The site on this bacterial KaiB domain-containing protein poses a problem of mixed chemistry. A threonine-rich loop leads into a helix on which nonpolar side chains lie among polar and charged ones. A binder must cover the nonpolar surface without leaving the neighbouring polar groups cut off from both water and hydrogen-bond partners.

The target sequence is: MIEPSEEECLDKGEPTVSETSAEDPYILHLYVTGTTPRSTQAILKTQHFCEEHLHGRYELEVIDIYQQPELARQAEVIAAPTLIKNWPLPSYKLVGNLSNLSRIMVVEDL

The starting design, a 76-residue minibinder, is: SEALFMLLLRLVAIGIEENGGKMPEEELREYAEIVKEVMKEVEDPEESMRSVLEGAPPEVREQFEKFIKILKELSN

Modelled complex:
Amino acid sequence: MIEPSEEECLDKGEPTVSETSAEDPYILHLYVTGTTPRSTQAILKTQHFCEEHLHGRYELEVIDIYQQPELARQAEVIAAPTLIKNWPLPSYKLVGNLSNLSRIMVVEDL
Amino acid sequence: SEALFMLLLRLVAIGIEENGGKMPEEELREYAEIVKEVMKEVEDPEESMRSVLEGAPPEVREQFEKFIKILKELSN
Repeated sequence: MIEPSEEECLDKGEPTVSETSAEDPYILHLYVTGTTPRSTQAILKTQHFCEEHLHGRYELEVIDIYQQPELARQAEVIAAPTLIKNWPLPSYKLVGNLSNLSRIMVVEDL
Repeated sequence: SEALFMLLLRLVAIGIEENGGKMPEEELREYAEIVKEVMKEVEDPEESMRSVLEGAPPEVREQFEKFIKILKELSN
């Protein structure tokens, strides 16, 4: 069995995570500024939350604003870290310290 | 988990590389504080650390070894 999962999906810039085990995975974009301890903490916090609560029902892409500023502009991201849940609806944006990640979850997953 | 630990180790190596292989000890310590929490959950952290170290460019290895030393200090 071969699943090129976390190890290969964690390239800086456009990591993709886990296969979906459901029809409607959470679609998450985490915007950071460079590869720093602060960015690493944001990534850890988000990834840990997703593994603990979503169990592979998510796709997390980490976007470095310094490397892909046009993506940040299109998403209207003006501060880092910012986590955007694009799916399931409603869309939700968490800015700053990511202190309440459960706010991205739909009720049936709480 | 081991996958998350590998992710964090790779992010440290990338951060060092982006600093031209020269990172202040204070920043290495900040990384070590973050990684320490996940290392507790891993059965064989030494294998993961060795793997990342051996895959790192030569200019990154010295700083990554400093990071490892600090990480072990914080875990004692």

Every structure and outcome here is a computed view of the interface, not a laboratory measurement.

The binder meets the site with its first two helices. The first runs from Leu4, against the target's Leu44, Gln47 and His48, to Glu18, at the target's Thr35. The second contributes Glu27, Glu30, Tyr31, Ile34 and Val38. Each step makes replacements in the working design, the best binder so far, and is judged against it.

The first step puts lysine in place of Arg10, valine in place of Tyr31 and asparagine in place of Ile34. Arg10 has no lasting target contact. Tyr31 hydrogen-bonds to the backbone of the target's Thr35 and Thr36 and rests on Thr36, Pro37 and Thr40, while Ile34 meets the target's Pro37 and Gln41. After these replacements, the binder is predicted to hold on far more loosely. No reliable arrangement of the complex emerges, probably because the second helix gives up nonpolar surface.

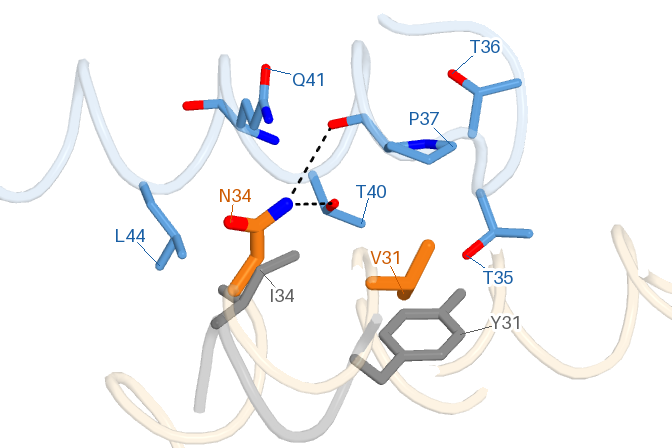
Valine in place of Tyr31 and asparagine in place of Ile34, with old side chains gray, new ones orange and target residues, including Pro37 and Thr40, blue. The close-ups each come from a single predicted structure, whose polar contacts are dashed; the description keeps to bonds found in a majority of the models.

The next step puts phenylalanine in place of Tyr31 and valine in place of Ile34, both of which touch the target's Pro37. The binder's modelled grip is thereby greatly loosened. Its placement becomes uncertain, although only a hydroxyl and a methylene group are removed, and this step alone cannot tell which loss matters.

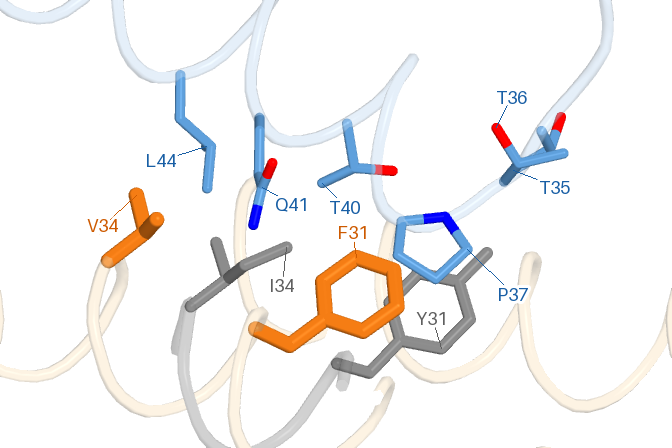
Phenylalanine in place of Tyr31 and valine in place of Ile34, near the target's Pro37 and Gln41.

Phenylalanine in place of Tyr31 is now paired with lysine in place of Ile14, a first-helix residue touching the target's Thr35. If tested, this variant should come out far ahead, and it becomes the working design. Phe31 keeps the ring's packing without the hydrogen bonds, and Lys14 still meets the target's Thr35. Glu18 gains packing against that threonine, and Ile34 against the target's Thr40. A snugger fit may explain the gain, though neither replacement can be credited alone.

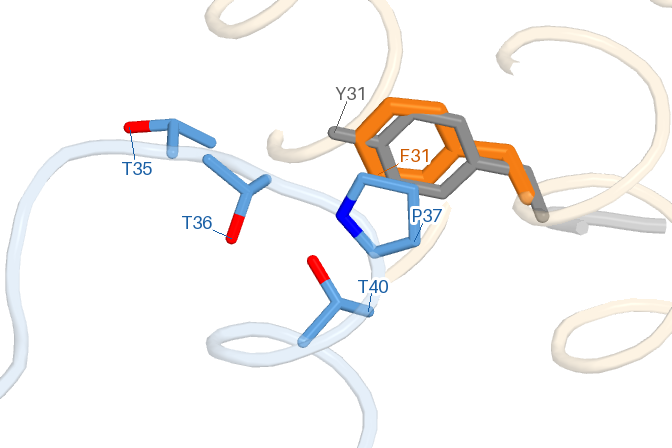
Phenylalanine in place of Tyr31, beside the target's Thr35, Thr36, Pro37 and Thr40.

Arginine goes in place of Gly15, which grazes the target's Thr35, and valine in place of Ile34, now against the target's Pro37, Thr40 and Gln41. In this variant, predicted recognition is far poorer, with no well-defined binding mode. Arginine may crowd the target's loop, and valine may be too short to keep the packing.

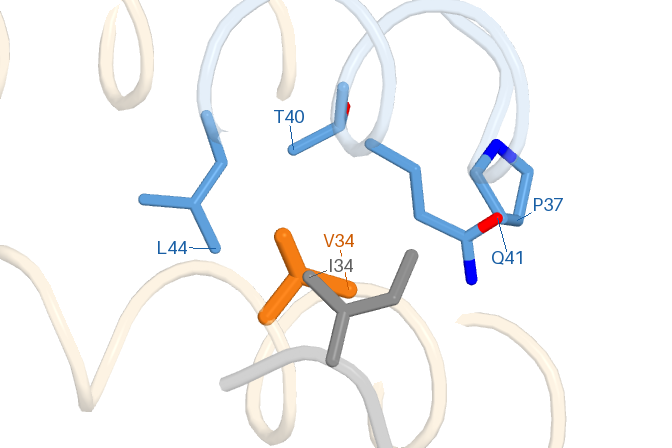
Valine in place of Ile34, facing the target's Pro37, Thr40 and Gln41.

Another step puts methionine in place of Glu18, which hydrogen-bonds to the backbone and side chain of the target's Thr35, and leucine in place of Phe31, which covers the target's Thr36, Pro37 and Thr40. Following these replacements, computed binding is greatly reduced. The binder finds no clear seat, plausibly because methionine cannot reproduce the hydrogen bonds and leucine lacks the ring's broad face.

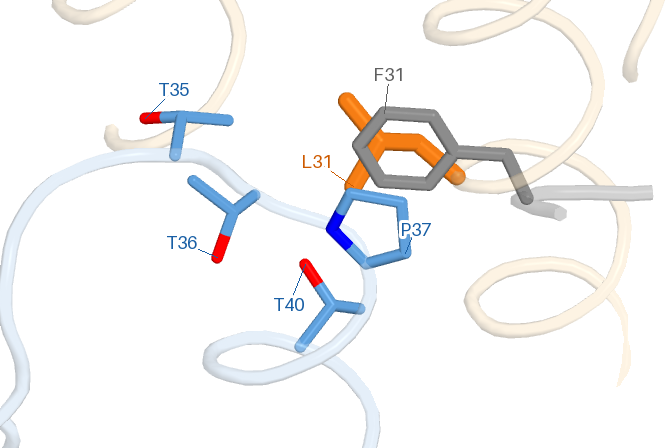
Leucine in place of Phe31, near the target's Thr36, Pro37 and Thr40.

Threonine goes in place of Leu11, which lies against the target's Thr35, Thr40 and Ile43, and methionine in place of Glu30, beside the target's Pro37. The binder is then expected to hold on more loosely than the working design does. Met30 retains the proline contact, but Thr11 only brushes the target's Thr35 and Thr40, and Leu4 leaves the target's Gln47. Threonine's shorter reach is the likelier cause.

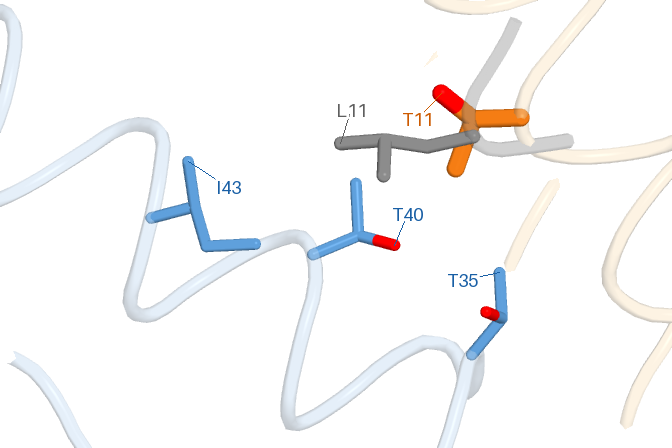
Threonine in place of Leu11, with the target's Thr35, Thr40 and Ile43.

The binder is next altered by arginine in place of Gly15, near the target's loop, valine in place of Ile34, on the target's helix, and asparagine in place of Gln63, a fourth-helix residue without regular target contact. Its predicted grip is greatly loosened. The complex is again poorly defined, so the added replacement does not appear to rescue the other two.

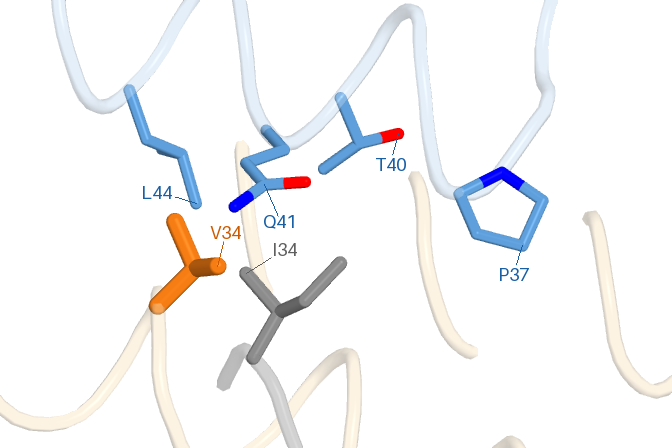
Valine in place of Ile34, opposite the target's Pro37, Gln41 and Leu44.

Along the second helix, serine goes in place of Ile34, which touches the target's Pro37, Thr40 and Gln41, and methionine in place of Val38, which touches the target's Leu44. If tested, this pair should fall far behind the working design. No dependable binding geometry results, perhaps because the small, polar serine leaves a gap.

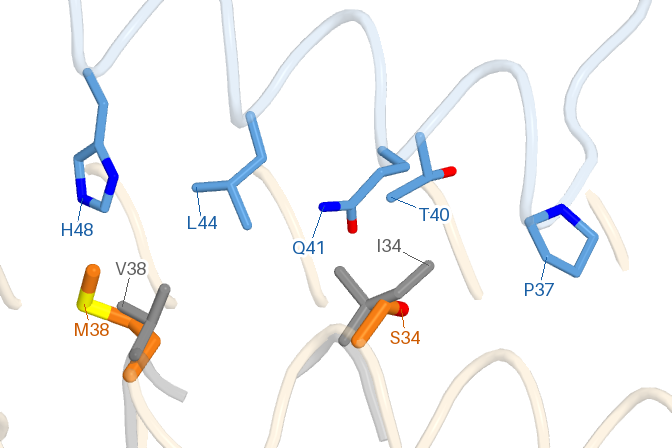
Serine in place of Ile34 and methionine in place of Val38, overlaid on the earlier design's pose near the target's Gln41 and Leu44.

The following step puts methionine in place of Leu7, threonine in place of Lys14 and valine in place of Phe31. On the target, the old residues respectively skim Ile43, touch Thr35 and cover the surface around Pro37. Modelled recognition is far poorer in this variant, and its orientation is unresolved. Loss of the ring is a reasonable suspect, though it is not isolated.

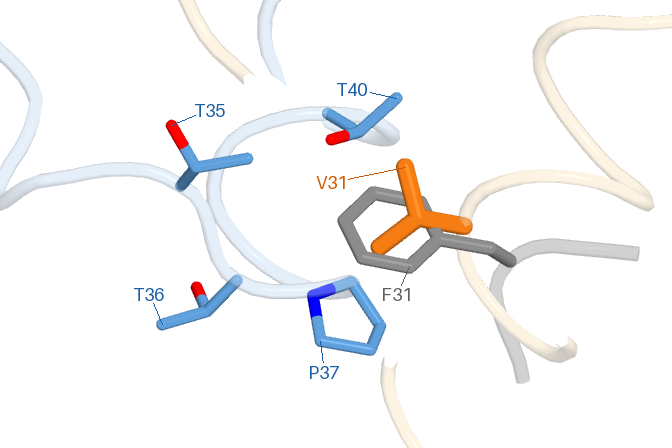
Valine in place of Phe31, beside the target's Thr36, Pro37 and Thr40.

Leucine goes in place of both Lys14 and Glu27, and asparagine in place of Phe31. Lys14 borders the target's Thr35, and the other two share the target's Pro37. Following these replacements, predicted binding drops sharply, with no trustworthy placement. A small amide is probably a poor substitute for an aromatic face against proline.

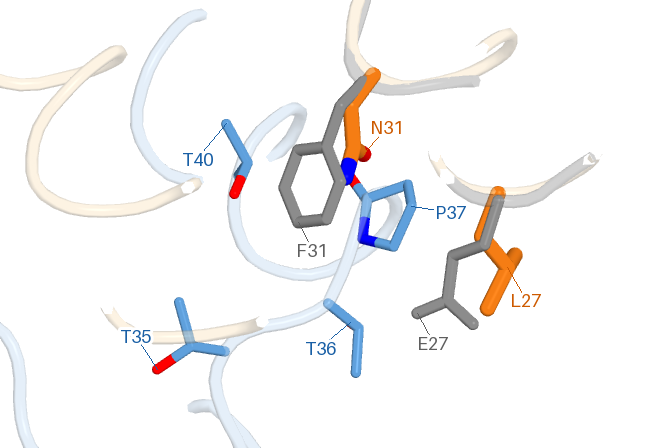
Asparagine in place of Phe31 and leucine in place of Glu27, overlaid on the earlier design's pose around the target's Pro37.

Arginine goes in place of Ala3, glycine in place of Leu8 and proline in place of Glu43, in a binder loop. Of the old residues, only Leu8 consistently touches the target, at Leu44. After these replacements, the binder is predicted to hold on more tightly, and all three enter the working design. Arg3 forms a salt bridge with the target's Glu51. Gly8 scarcely reaches the target's Leu44, which Leu4 and Val38 also leave, while Leu7 settles on the target's Leu44 and Gln47. Leu4 gains the target's His48, and Ile34 loses the target's Thr40. The charge pair and the repacking may both contribute.

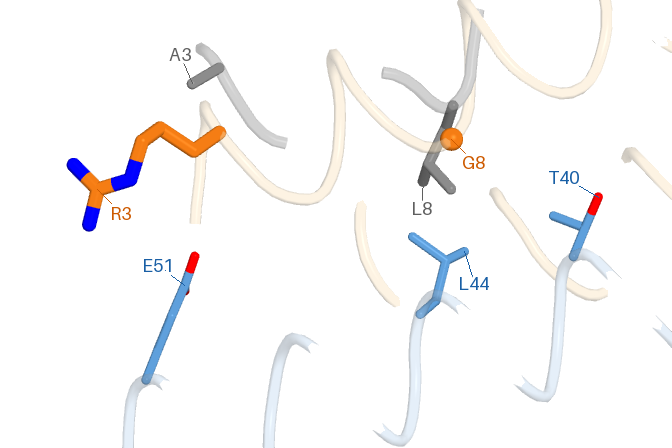
Glycine in place of Leu8 and arginine in place of Ala3, with the target's Leu44 and Glu51.

Next come phenylalanine in place of Leu7, arginine in place of Glu18 and lysine in place of Glu30. The old residues meet the target at Leu44 and Gln47, at Thr35 and at Pro37, respectively. The computed grip is thereby much loosened. Phe7 shifts to the target's Ile43, Lys30 stays on the proline, and Arg18 touches the target's Thr35 without hydrogen bonding. Both the lost bonds and the displaced packing could be responsible.

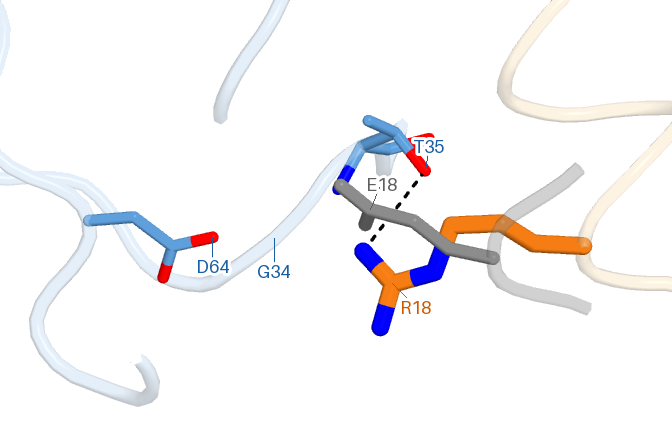
Arginine in place of Glu18, near the target's Gly34, Thr35 and Asp64.

Alanine goes in place of Lys14 and isoleucine in place of Glu18, both at the target's Thr35, with serine in place of Ile34, at the target's Pro37 and Gln41. In a test, this variant should come out far behind. Ser34 hydrogen-bonds to the backbone of the target's Pro37, and the binder's Glu41 to the target's His48. These gains apparently cannot offset the losses, notably at the target's Thr35, which Ala14 hardly reaches and Ile18 merely leans on.

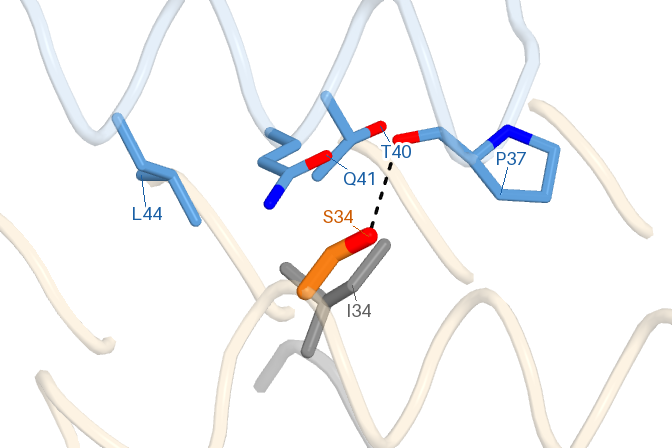
Serine in place of Ile34, facing the target's Pro37, Thr40 and Gln41.

A further step puts valine in place of Gly8, serine in place of Lys14 and lysine in place of Ile34. On the target, these positions respectively graze Leu44, touch Thr35 and meet Pro37 and Gln41. Recognition is predicted to be far poorer, and no convincing complex forms. One possible cost is the burial of lysine's charge where isoleucine fits.

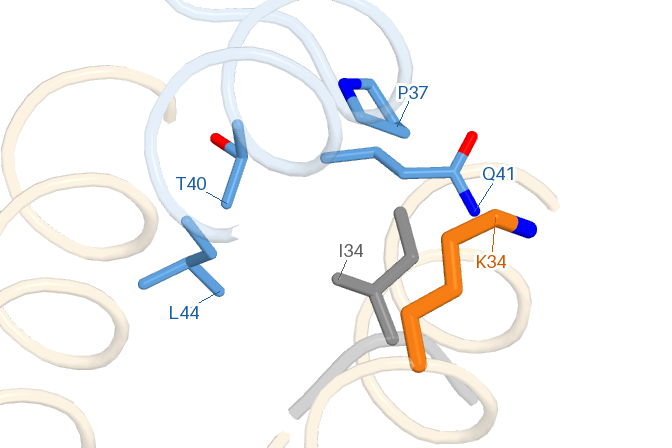
Lysine in place of Ile34, overlaid on the earlier design's pose by the target's Pro37 and Gln41.

Leucine returns in place of Gly8, near the target's Leu44, and aspartate goes in place of Glu18, the hydrogen-bond partner of the target's Thr35. Following this pair, expected binding is greatly reduced. Asp18 bonds to the threonine's side chain but not its backbone, while Leu8, Leu4 and Val38 take over the target's Leu44 from Leu7. Aspartate may be too short despite its matching charge, though the reversed packing may also count.

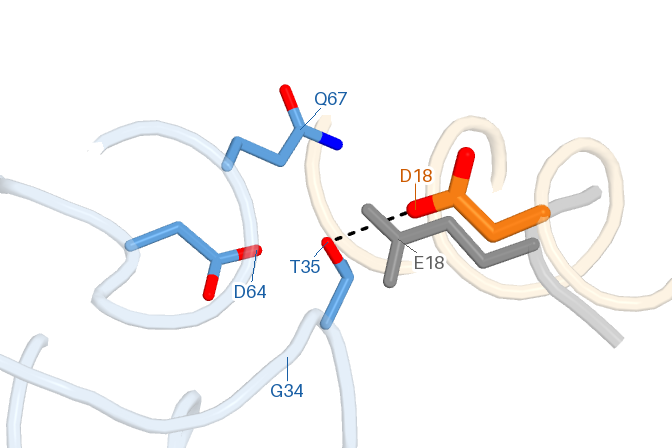
Aspartate in place of Glu18, near the target's Thr35, Asp64 and Gln67.

Histidine goes in place of Leu7, serine in place of Lys14 and tyrosine in place of Phe31, whose target partners include Leu44, Thr35 and Pro37, respectively. The binder is then modelled as holding on more loosely. His7 hydrogen-bonds to the target's Gln47, and Tyr31 to the backbone of the target's Thr35. However, Glu18 loses its bond to that backbone, Leu11 leaves the threonine and Ser14 only skims it. The new bonds seem not to repay these losses.

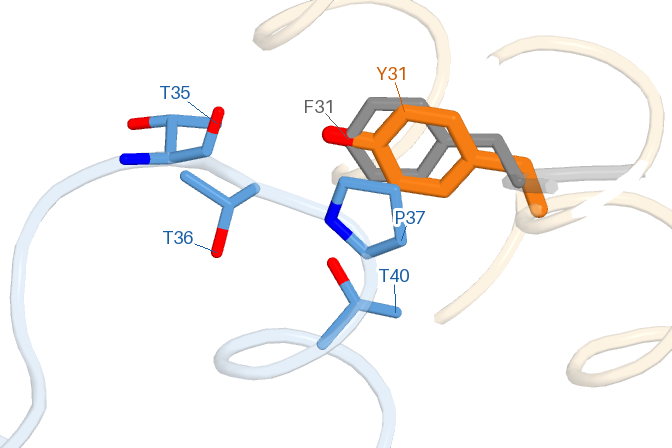
Tyrosine in place of Phe31, beside the target's Thr35, Thr36 and Pro37.

The binder is altered by phenylalanine in place of Leu7, on the target's Leu44 and Gln47, and alanine in place of Gly15, just within reach of the target's Thr35. Its predicted grip slackens greatly. Phe7 trades the target's Leu44 for Ile43. Ala15 presses on the threonine, which loses its contact with Leu11 and its backbone bond to Glu18. Even a methyl group may push the loop away, although the larger ring could also shift the helix.

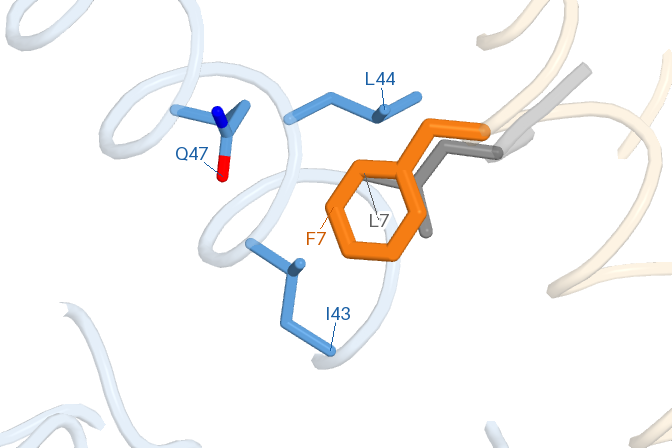
Phenylalanine in place of Leu7, with the target's Ile43, Leu44 and Gln47.

Arginine goes in place of Gly15, at the edge of the target's Thr35, and histidine in place of Phe31, over the target's Thr36, Pro37 and Thr40. Computed recognition is far poorer in this variant. His31 keeps only the proline contact. Arg15 lies against the target's Thr35 and Thr36, and Leu11's contact and Glu18's backbone bond with the loop again disappear. Crowding and a smaller, more polar ring are both plausible causes.

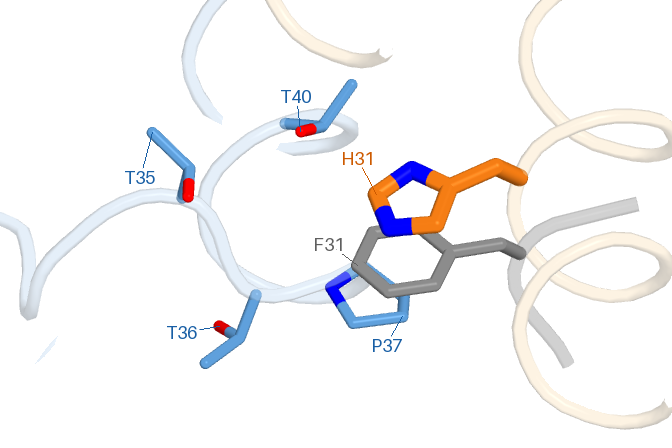
Histidine in place of Phe31, near the target's Thr36, Pro37 and Thr40.

The best design overall carries Arg3, Gly8, Lys14, Phe31 and Pro43. Its interface is modelled with confidence, and it is predicted to bind far better than the starting design.

Its sequence is: SERLFMLGLRLVAKGIEENGGKMPEEELREFAEIVKEVMKEVPDPEESMRSVLEGAPPEVREQFEKFIKILKELSN

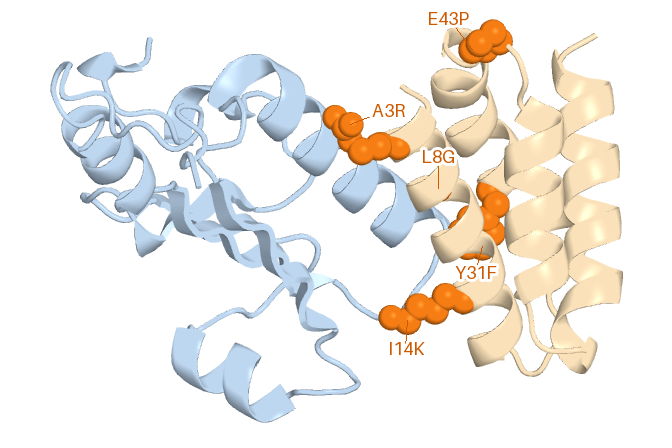
The whole final complex, with the target pale blue, the binder pale orange and side chains that differ from the start as orange spheres.

The predictions favor a binder that covers the target's Pro37 and its neighbours with phenylalanine at position 31 and isoleucine at 34, flanked by Glu27 and Glu30. At the target's Thr35, they favor a glutamate at binder position 18, long enough to hydrogen-bond to both backbone and side chain, with the long side chains of Leu11 and Lys14 alongside and Gly15 leaving room. Farther along, they favor Leu7 on the target's Leu44 and Gln47, Leu4 on the target's Gln47, His48 and Glu51, glycine at position 8, and a positive charge at position 3 opposite the target's Glu51.

They disfavor smaller or more polar side chains at binder positions 11, 31 and 34, added bulk at 15, phenylalanine at 7, and any replacement at 18 that sacrifices the backbone hydrogen bond. Because every step combines replacements, each of these preferences is an inference. Together they suggest that this site rewards close nonpolar packing and a well-held loop more than extra hydrogen bonds gained at their expense.